The problem at this site on a bacterial histone deacetylase domain-containing protein is how to cover a largely hydrophobic surface while satisfying the backbone hydrogen-bonding groups of a β-strand running through it. The starting design, a 74-residue minibinder, pairs its own strand with that one and lays a helix on either side. All structures here are predicted, and every verdict on binding is computed from their interfaces rather than measured.

Target sequence: MRCVDPLSLWGKVAILDIDYHHGNGTQEIFFQRRDVLTVSVHGHPHFAYPYFSGFADEKGQGEGLGFNINFPLPEIIVPQDYTLALGRALRNIVLFKPVFLVISLGLDTAKGDPTGSWPLKAKDFGDVGRMIGSLRLPTLVVQEGGYNTRNLGLNARHFFDGLHRTYYQTLK

Starting binder: QKPPFILIGFVEEEDDEEEDPEEKKERKKKLKEVLEKVTKELKEKGYDIKGEFVEAKDMEEVIKKGLEIYKESQ

Predicted complex (target, then binder):
């Protein structure tokens, strides 16, 4: 008897959630799996929705123990705090050796976004894209609940510019 | 070699009990508009990117749909 799971047929997959809020749904879905690494960089649950999940001690369960990694950050940061945490998240992804990377892209980390408290600007989104692109992994970018802000298009454009430029430069 | 980037705009099919259907409709419309704008701008800059809008019940389904789109783009 054979059980078919389309995700498992792809090999190891890493999911990096960079929305301002913890990716609790994604965490719950994959919490008991060792072939899907879930990583989230988000506002600490003490101050940010969903409040009940996103703590650093949530590390997976059963076969999934060690394959969920949360990086909760303070309500007040400078952009370098964010990129430092992202670097740690990406190092864990590199060590996991996935064959495919999924980015849950949140632009609500931007300065002035009404749902968050962080000060990222277009340049910072470019740096984030560059850091992710340097992994040279096949990448799927998912944008959830994309409420339009004044600079949503600009920030997204900078993110993809960083991602695309770095990825293709390292392939040559 | 095919471009490695597929951008997916995602809206959940199943909502919690508190989501107003009209707010969901407006959010979906806005997401589609942003997706189209970003995709168009990036293509004009010469980037190989494919924008797709999906409705799915959760992130697992989104990823499965995205991987199929990626495979078809090979």
């Amino acid at each position: 008897m054979r059980c078919v799971d389309p995700l498992s047929l792809w090999g190891k997959v890493a999911i990096l959630d960079i929305d301002y809020h913890h990716g609790n749904g994604t965490q719950e879905i994959f919490f008991q799996r060792r072939d899907v690494l879930t990583v989230s960089v988000h506002g600490h649950p003490h101050f940010a929705y969903p409040y009940f999940s996103g703590f650093a001690d949530e590390k997976g369960q059963g076969e999934g123990l060690g394959f969920n990694i949360n990086f909760p950050l303070p309500e007040i940061i400078v952009p370098q705090d964010y990129t430092l945490a992202l670097g740690r998240a990406l190092r864990n992804i590199v060590l996991f050796k996935p064959v495919f990377l999924v980015i849950s892209l949140g632009l609500d980390t931007a300065k002035g976004d009404p749902t968050g408290s962080w000060p990222l600007k277009a340049k910072d989104f470019g740096d984030v894209g560059r850091m992710i692109g340097s992994l040279r992994l096949p990448t799927l970018v998912v944008q959830e609940g994309g409420y339009n802000t004044r600079n949503l298009g600009l920030n997204a454009r900078h993110f993809f510019d960083g991602l695309h430029r770095t990825y293709y430069q390292t392939l040559k | 070699q095919k471009p490695p980037f597929i951008l997916i705009g995602f809206v959940e099919e199943e909502d919690d009990e508190e989501e107003d259907p009209e707010e969901k409709k407006e959010r979906k419309k806005k997401l589609k508009e942003v997706l189209e704008k970003v995709t168009k701008e990036l293509k004009e800059k010469g980037y190989d990117i494919k924008g797709e809008f999906v409705e799915a019940k959760d992130m697992e389904e989104v990823i499965k749909k995205g991987l199929e789109i990626y495979k078809e783009s090979q």

Each mutant is made from, and compared with, the parent sequence, meaning the best design so far. Residues belong to the binder unless marked as the target's.

## Mutant 1: P4K/E12P/D48P

All three positions are in loops. P4 grazes target T139 and Y168, E12 has no steady partner, and D48 brushes target H164 and Y168. The combination is computed to be favorable and becomes the parent sequence. K4 remains peripheral, but P12 packs against target E144, P48 meets target Y168, and K45 gains a salt bridge to target D161. Stiffer loops and less negative charge may help, though no single mutation can be credited.

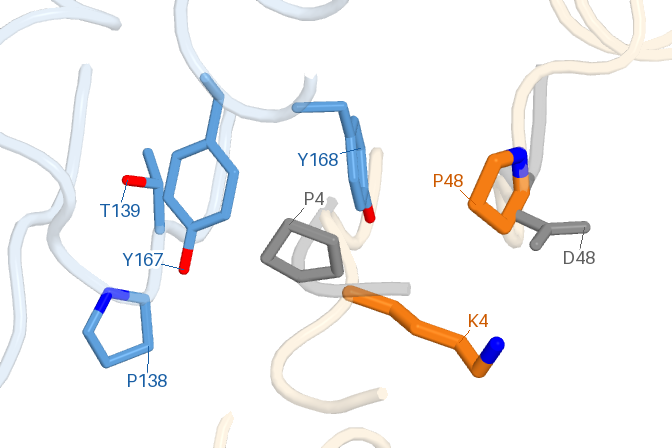
P4K and D48P near target T139, Y167 and Y168, with old side chains gray, new ones orange and target residues blue. Throughout, dashed lines are the polar contacts of just the one model drawn; only those that persist from model to model count as bonds in the text.

## Mutant 2: L7M

L7, on the binder's strand, rests against target V141 and F160. Methionine here is computed to be unfavorable, so leucine stays. M7 reaches only target F160, suggesting that a branched side chain fills this space better.

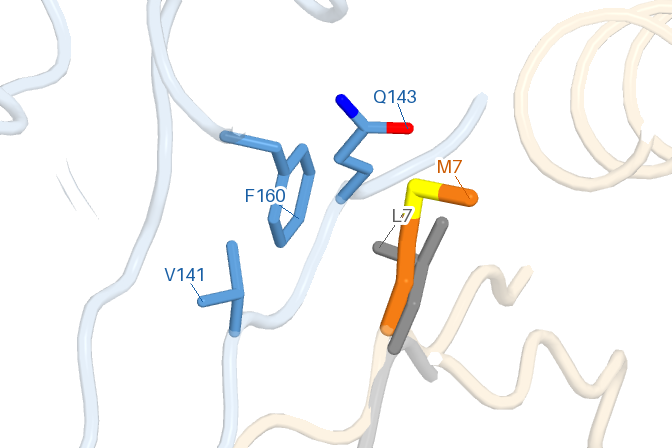
L7M with target V141, Q143 and F160.

## Mutant 3: F5Y

Near the start of the strand, F5 sits among target T139, L163, H164 and Y167. Adding a hydroxyl is computed to be unfavorable. Y5 trades target Y167 for F160, and its polar tip may be poorly accommodated in this largely nonpolar pocket.

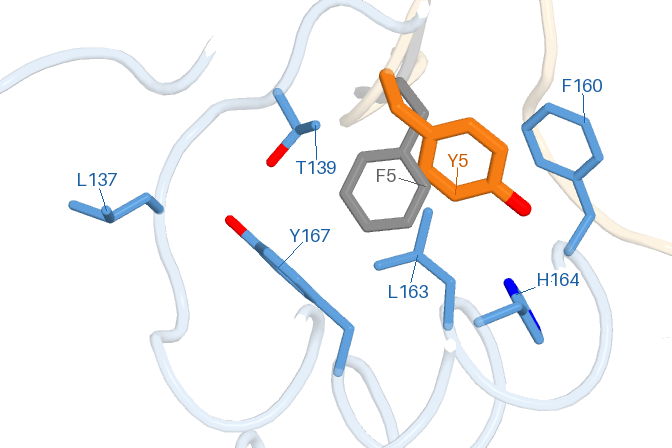
F5Y among target T139, F160, L163, H164 and Y167.

## Mutant 4: F5L/G9D/L67Q

F5 occupies that same pocket, strand residue G9 skims target Q143, and L67 in helix 2 lies against target W10 and F100. Together the mutations are computed to be unfavorable. L5 touches only target Y167, Q67 loses target W10, and D9 adds nothing, while F10 loses a backbone hydrogen bond to target G145. Thinner hydrophobic packing is a plausible cause.

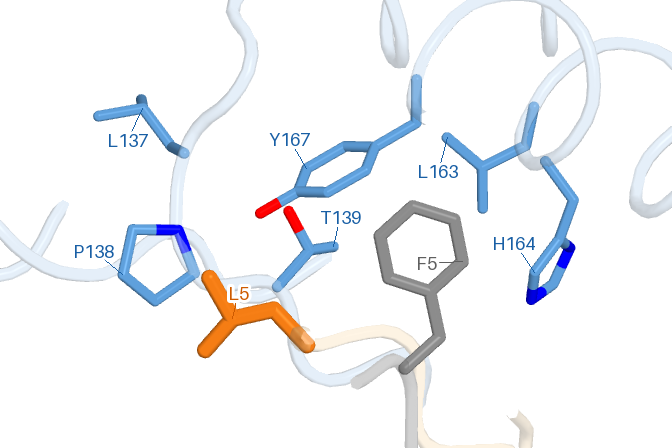
F5L near target T139, L163, H164 and Y167.

## Mutant 5: I6S/Y47E/Y70F

I6 hydrogen-bonds through its backbone to target T139 and V141 and contacts target L140. Loop residue Y47 hydrogen-bonds to target D161 and leans on target H164, while Y70 in helix 2 covers target W10, F100 and P138. This set is computed to be strongly unfavorable. No reliable bound arrangement emerges, so there are no new contacts to read. Placing glutamate near the target's aspartate is one suspect.

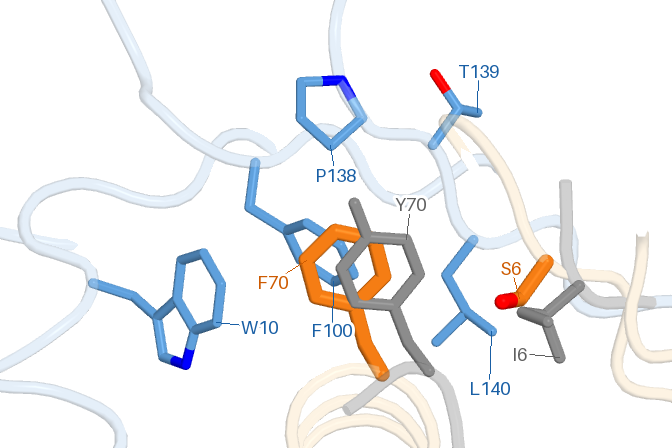
Y70F and I6S with target W10, F100, P138, T139 and L140.

## Mutant 6: L31K/K45W/E60D

In helix 1, L31 lies against target Q143 and G145, and K45 pairs with target D161. E60 in helix 2 contacts target I29 and F30. The result is computed to be highly unfavorable. D60 keeps that packing, but K31 hardly reaches the target and W45 cannot form the salt bridge. F10 also loses its backbone bonds to target Q143 and G145, so the strand pairing seems to fray.

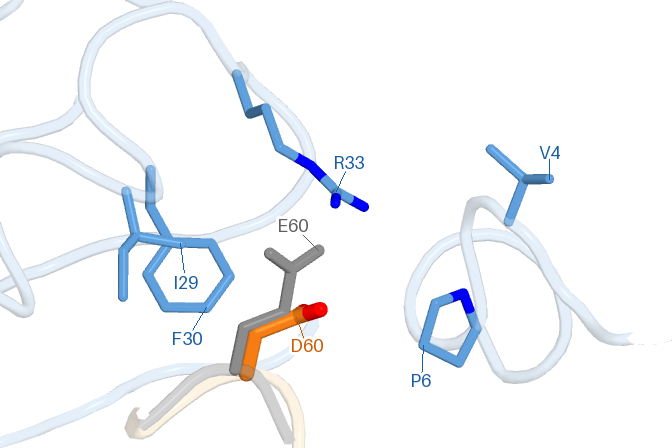
E60D beside target I29, F30 and R33.

## Mutant 7: Y70R

The Y70 ring lies on target W10, F100 and P138. Arginine in its place is computed to be unfavorable by a wide margin. R70 loses target W10, and the bond from I6 to target T139 and the K45 salt bridge also disappear. A flexible, charged side chain probably suits this nonpolar patch poorly.

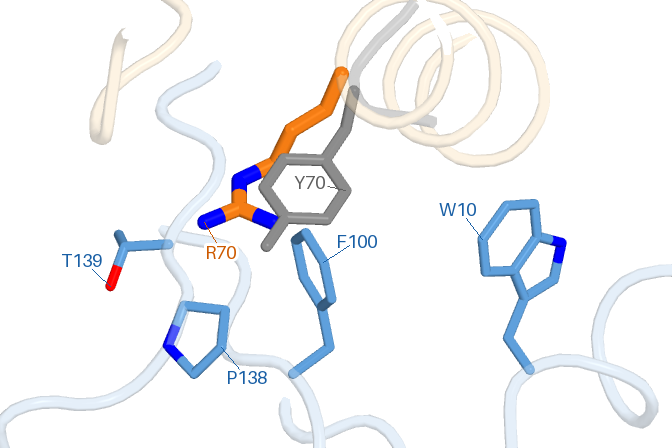
Y70R with target W10, F100 and P138.

## Mutant 8: L67M

L67 contacts the target's aromatic W10 and F100. The swap is computed to be neutral, leaving the parent sequence unchanged. M67 keeps both partners and adds target L7, so either hydrophobic side chain appears to serve.

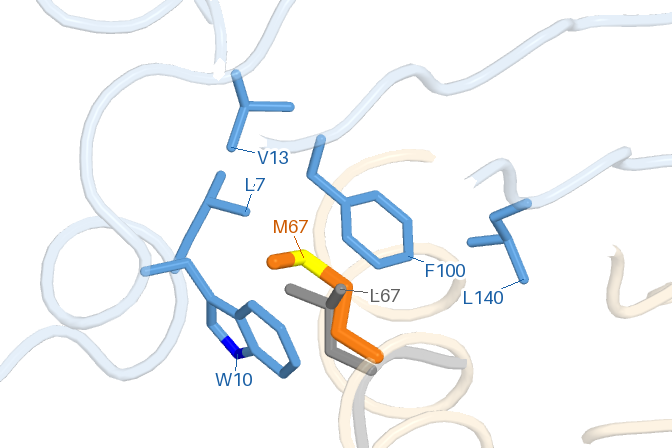
L67M near target L7, W10 and F100.

## Mutant 9: I8F/Y70L/S73N

The I8 backbone pairs with target V141 and Q143, Y70 covers target W10, F100 and P138, and S73, near the C-terminus, has no regular contact. This mutant is computed to be unfavorable. F8 keeps the pairing and touches target L140, L70 exchanges target W10 for T139 and L140, and N73 stays free. The contacts offer no clear explanation.

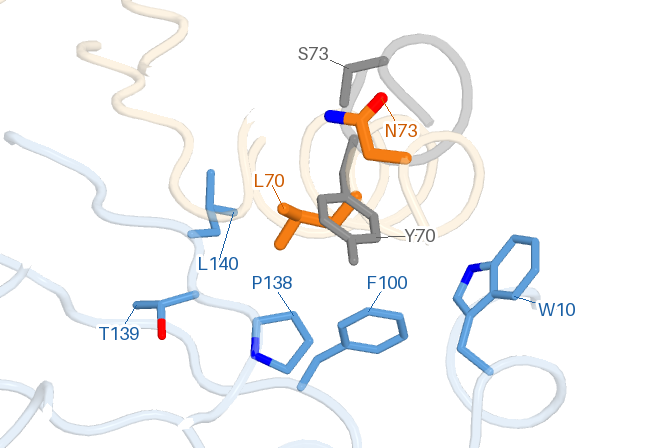
Y70L and S73N with target W10, F100, P138, T139 and L140.

## Mutant 10: I49K

I49 reaches from a loop to target F160. Lysine there is computed to be very unfavorable. K49 makes no lasting contact with the target, and its charge may disrupt the hydrophobic cluster around target F160 or the binder's own packing.

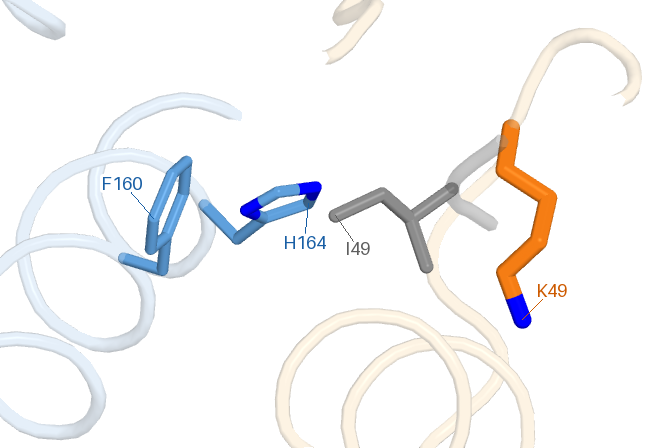
I49K near target F160 and H164.

## Mutant 11: L31D/L35R/E41S

Along helix 1, L31 touches target Q143 and G145, L35 has no steady partner, and E41 forms a salt bridge with target R157. Changing all three is computed to be unfavorable. D31 gains a hydrogen bond to the backbone of target G146, R35 finds no partner, and S41 loses the ion pair. I6 takes over from F5 against target L163 and Y167, hinting that the strand has slipped.

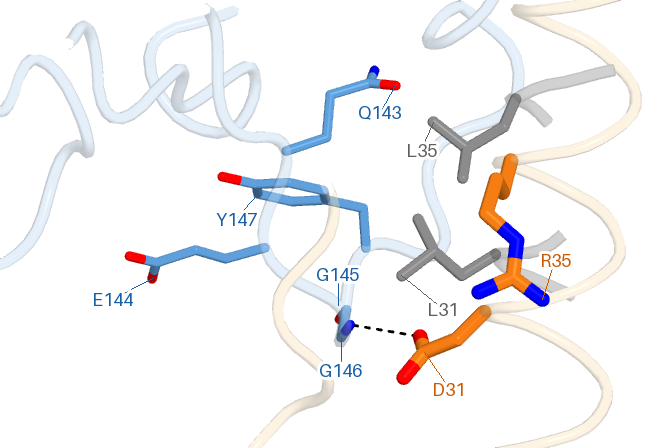
L31D and L35R near target Q143, E144, G145 and G146.

## Mutant 12: V38W

V38 in helix 1 touches just target F160. Tryptophan is computed to be favorable and enters the parent sequence. W38 retains that contact and extends to target L107, Q143 and A156, apparently filling a hollow that valine leaves empty. The gain comes even though I49 loses touch with target F160.

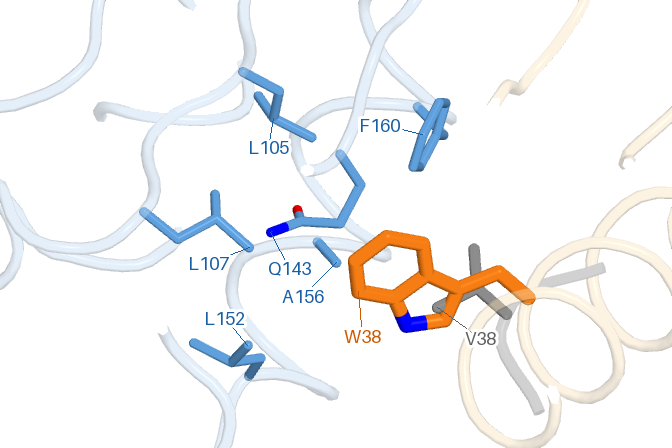
V38W among target L105, L107, Q143, L152, A156 and F160.

## Mutant 13: I6A/I8V/L67M

I6 and I8 hydrogen-bond to the target strand at T139, V141 and Q143. I6 also contacts target L140, and L67 meets target W10, F100 and L140. The trio is computed to be favorable, and all three are carried forward. The backbone bonds survive, V8 packs against target L140 and V142, and M67 swaps target L140 for target L7. Since L67M alone is neutral in an earlier parent sequence, the smaller strand residues may let the binder settle more snugly, though neither is tested separately.

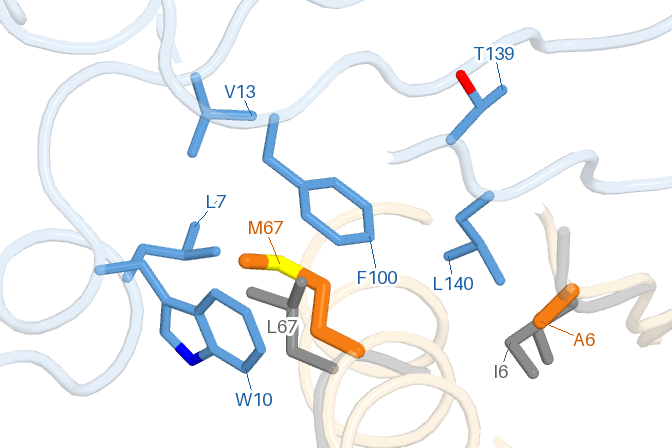
L67M and I6A with target L7, W10, F100, T139 and L140.

## Mutant 14: R27K/L31F/L42V

In helix 1, R27 grazes target G145 and G146, L31 contacts target Q143 and G145, and L42 rests on target F160. These mutations are computed to be sharply unfavorable. K27 reaches target G146 and Y147 and F31 adds target E144, but V42 loses contact. W38 also leaves target L105 and the K45 salt bridge breaks, suggesting a poorly seated helix.

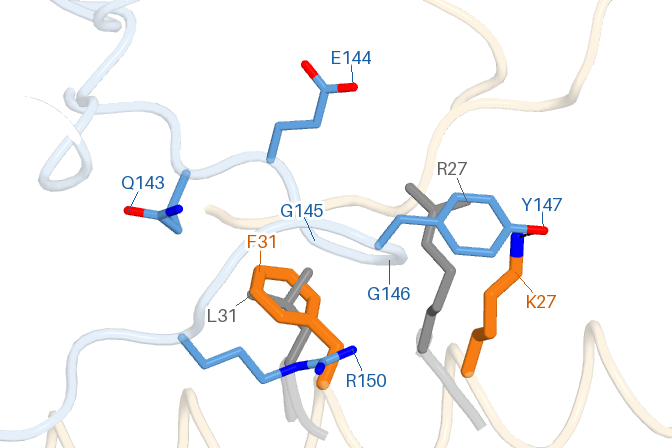
L31F and R27K near target Q143, E144, G145, G146 and Y147.

## Mutant 15: F5T/L31F/L42V

F5 now contacts target T139, F160, L163 and H164, with L31 on target Q143 and G145 and L42 on target F160. The combined effect is computed to be strongly unfavorable. T5 makes only glancing contact, F31 picks up target F160, V42 moves to target H164, and W38 loses target L105 and L107. The binder appears to shift, perhaps because of the shared L31F/L42V pair as well as the missing ring at position 5.

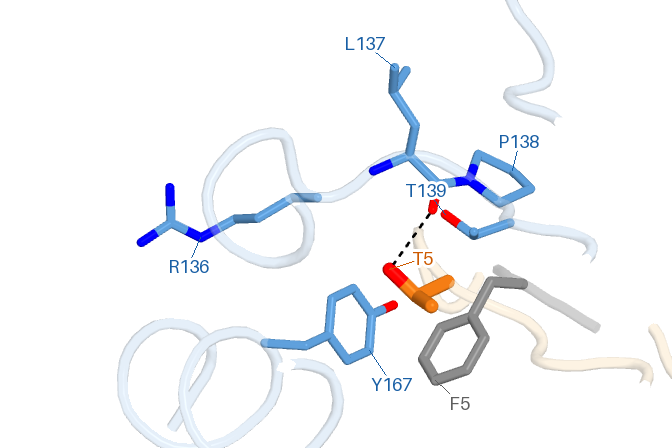
F5T near target T139 and Y167, with the old binder laid onto the new pose.

## Mutant 16: F10E/E41L/I63V

F10 packs against target V142 and E144 and makes backbone bonds to target Q143 and G145. E41 touches target R157, and I63 in helix 2 sits among target I15, F30 and V102. The mutant is computed to be heavily unfavorable. E10 loses its packing and the bond to target G145, and brings negative charge close to target E144. L41 loses contact, and V63 gives up target I15 and F30 for target L7. Repulsion and reduced burial probably both contribute.

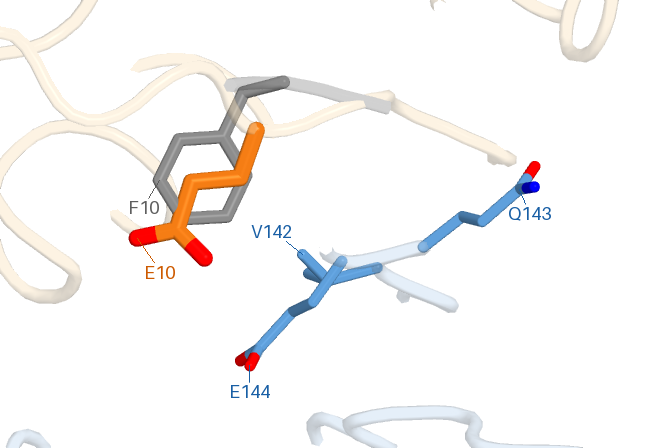
F10E with target V142, Q143 and E144.

## What the predictions favor

The best design is mutant 13, which carries P4K/I6A/I8V/E12P/V38W/D48P/L67M. It is computed to be far more favorable than the start, and its interface is predicted with confidence.

Final binder: QKPKFALVGFVPEEDDEEEDPEEKKERKKKLKEVLEKWTKELKEKGYPIKGEFVEAKDMEEVIKKGMEIYKESQ

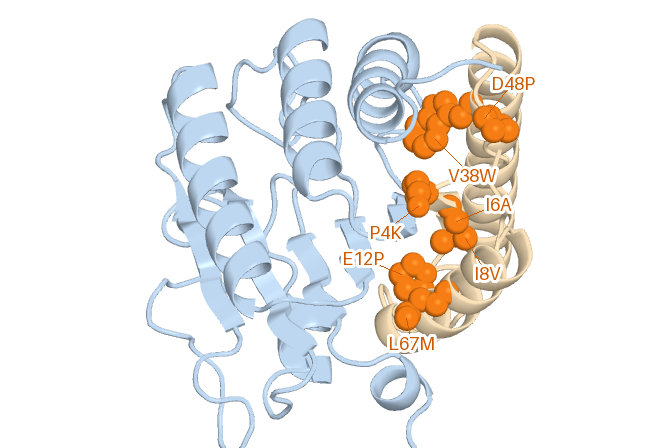
The final complex, with the target pale blue, the binder pale orange and side chains that differ from the start as orange spheres.

The predictions favor a binder strand whose backbone pairs with target T139 through G145, with compact side chains at 6 and 8, phenylalanine at 5 and leucine at 7. In helix 1, they favor tryptophan at 38, reaching toward target L107 and A156. Helix 2 does well with leucine or methionine at 67 and tyrosine at 70, near target F100.

On evidence from combined mutations only, the models also support the loop prolines at 12 and 48, and keeping F10, L31, L42 and I63 for packing and K45 and Y47 as partners for target D161. Avoid a hydroxyl or a smaller side chain at 5, positive charge at the hydrophobic positions 49 and 70, and, more tentatively, acidic residues facing target E144 or D161.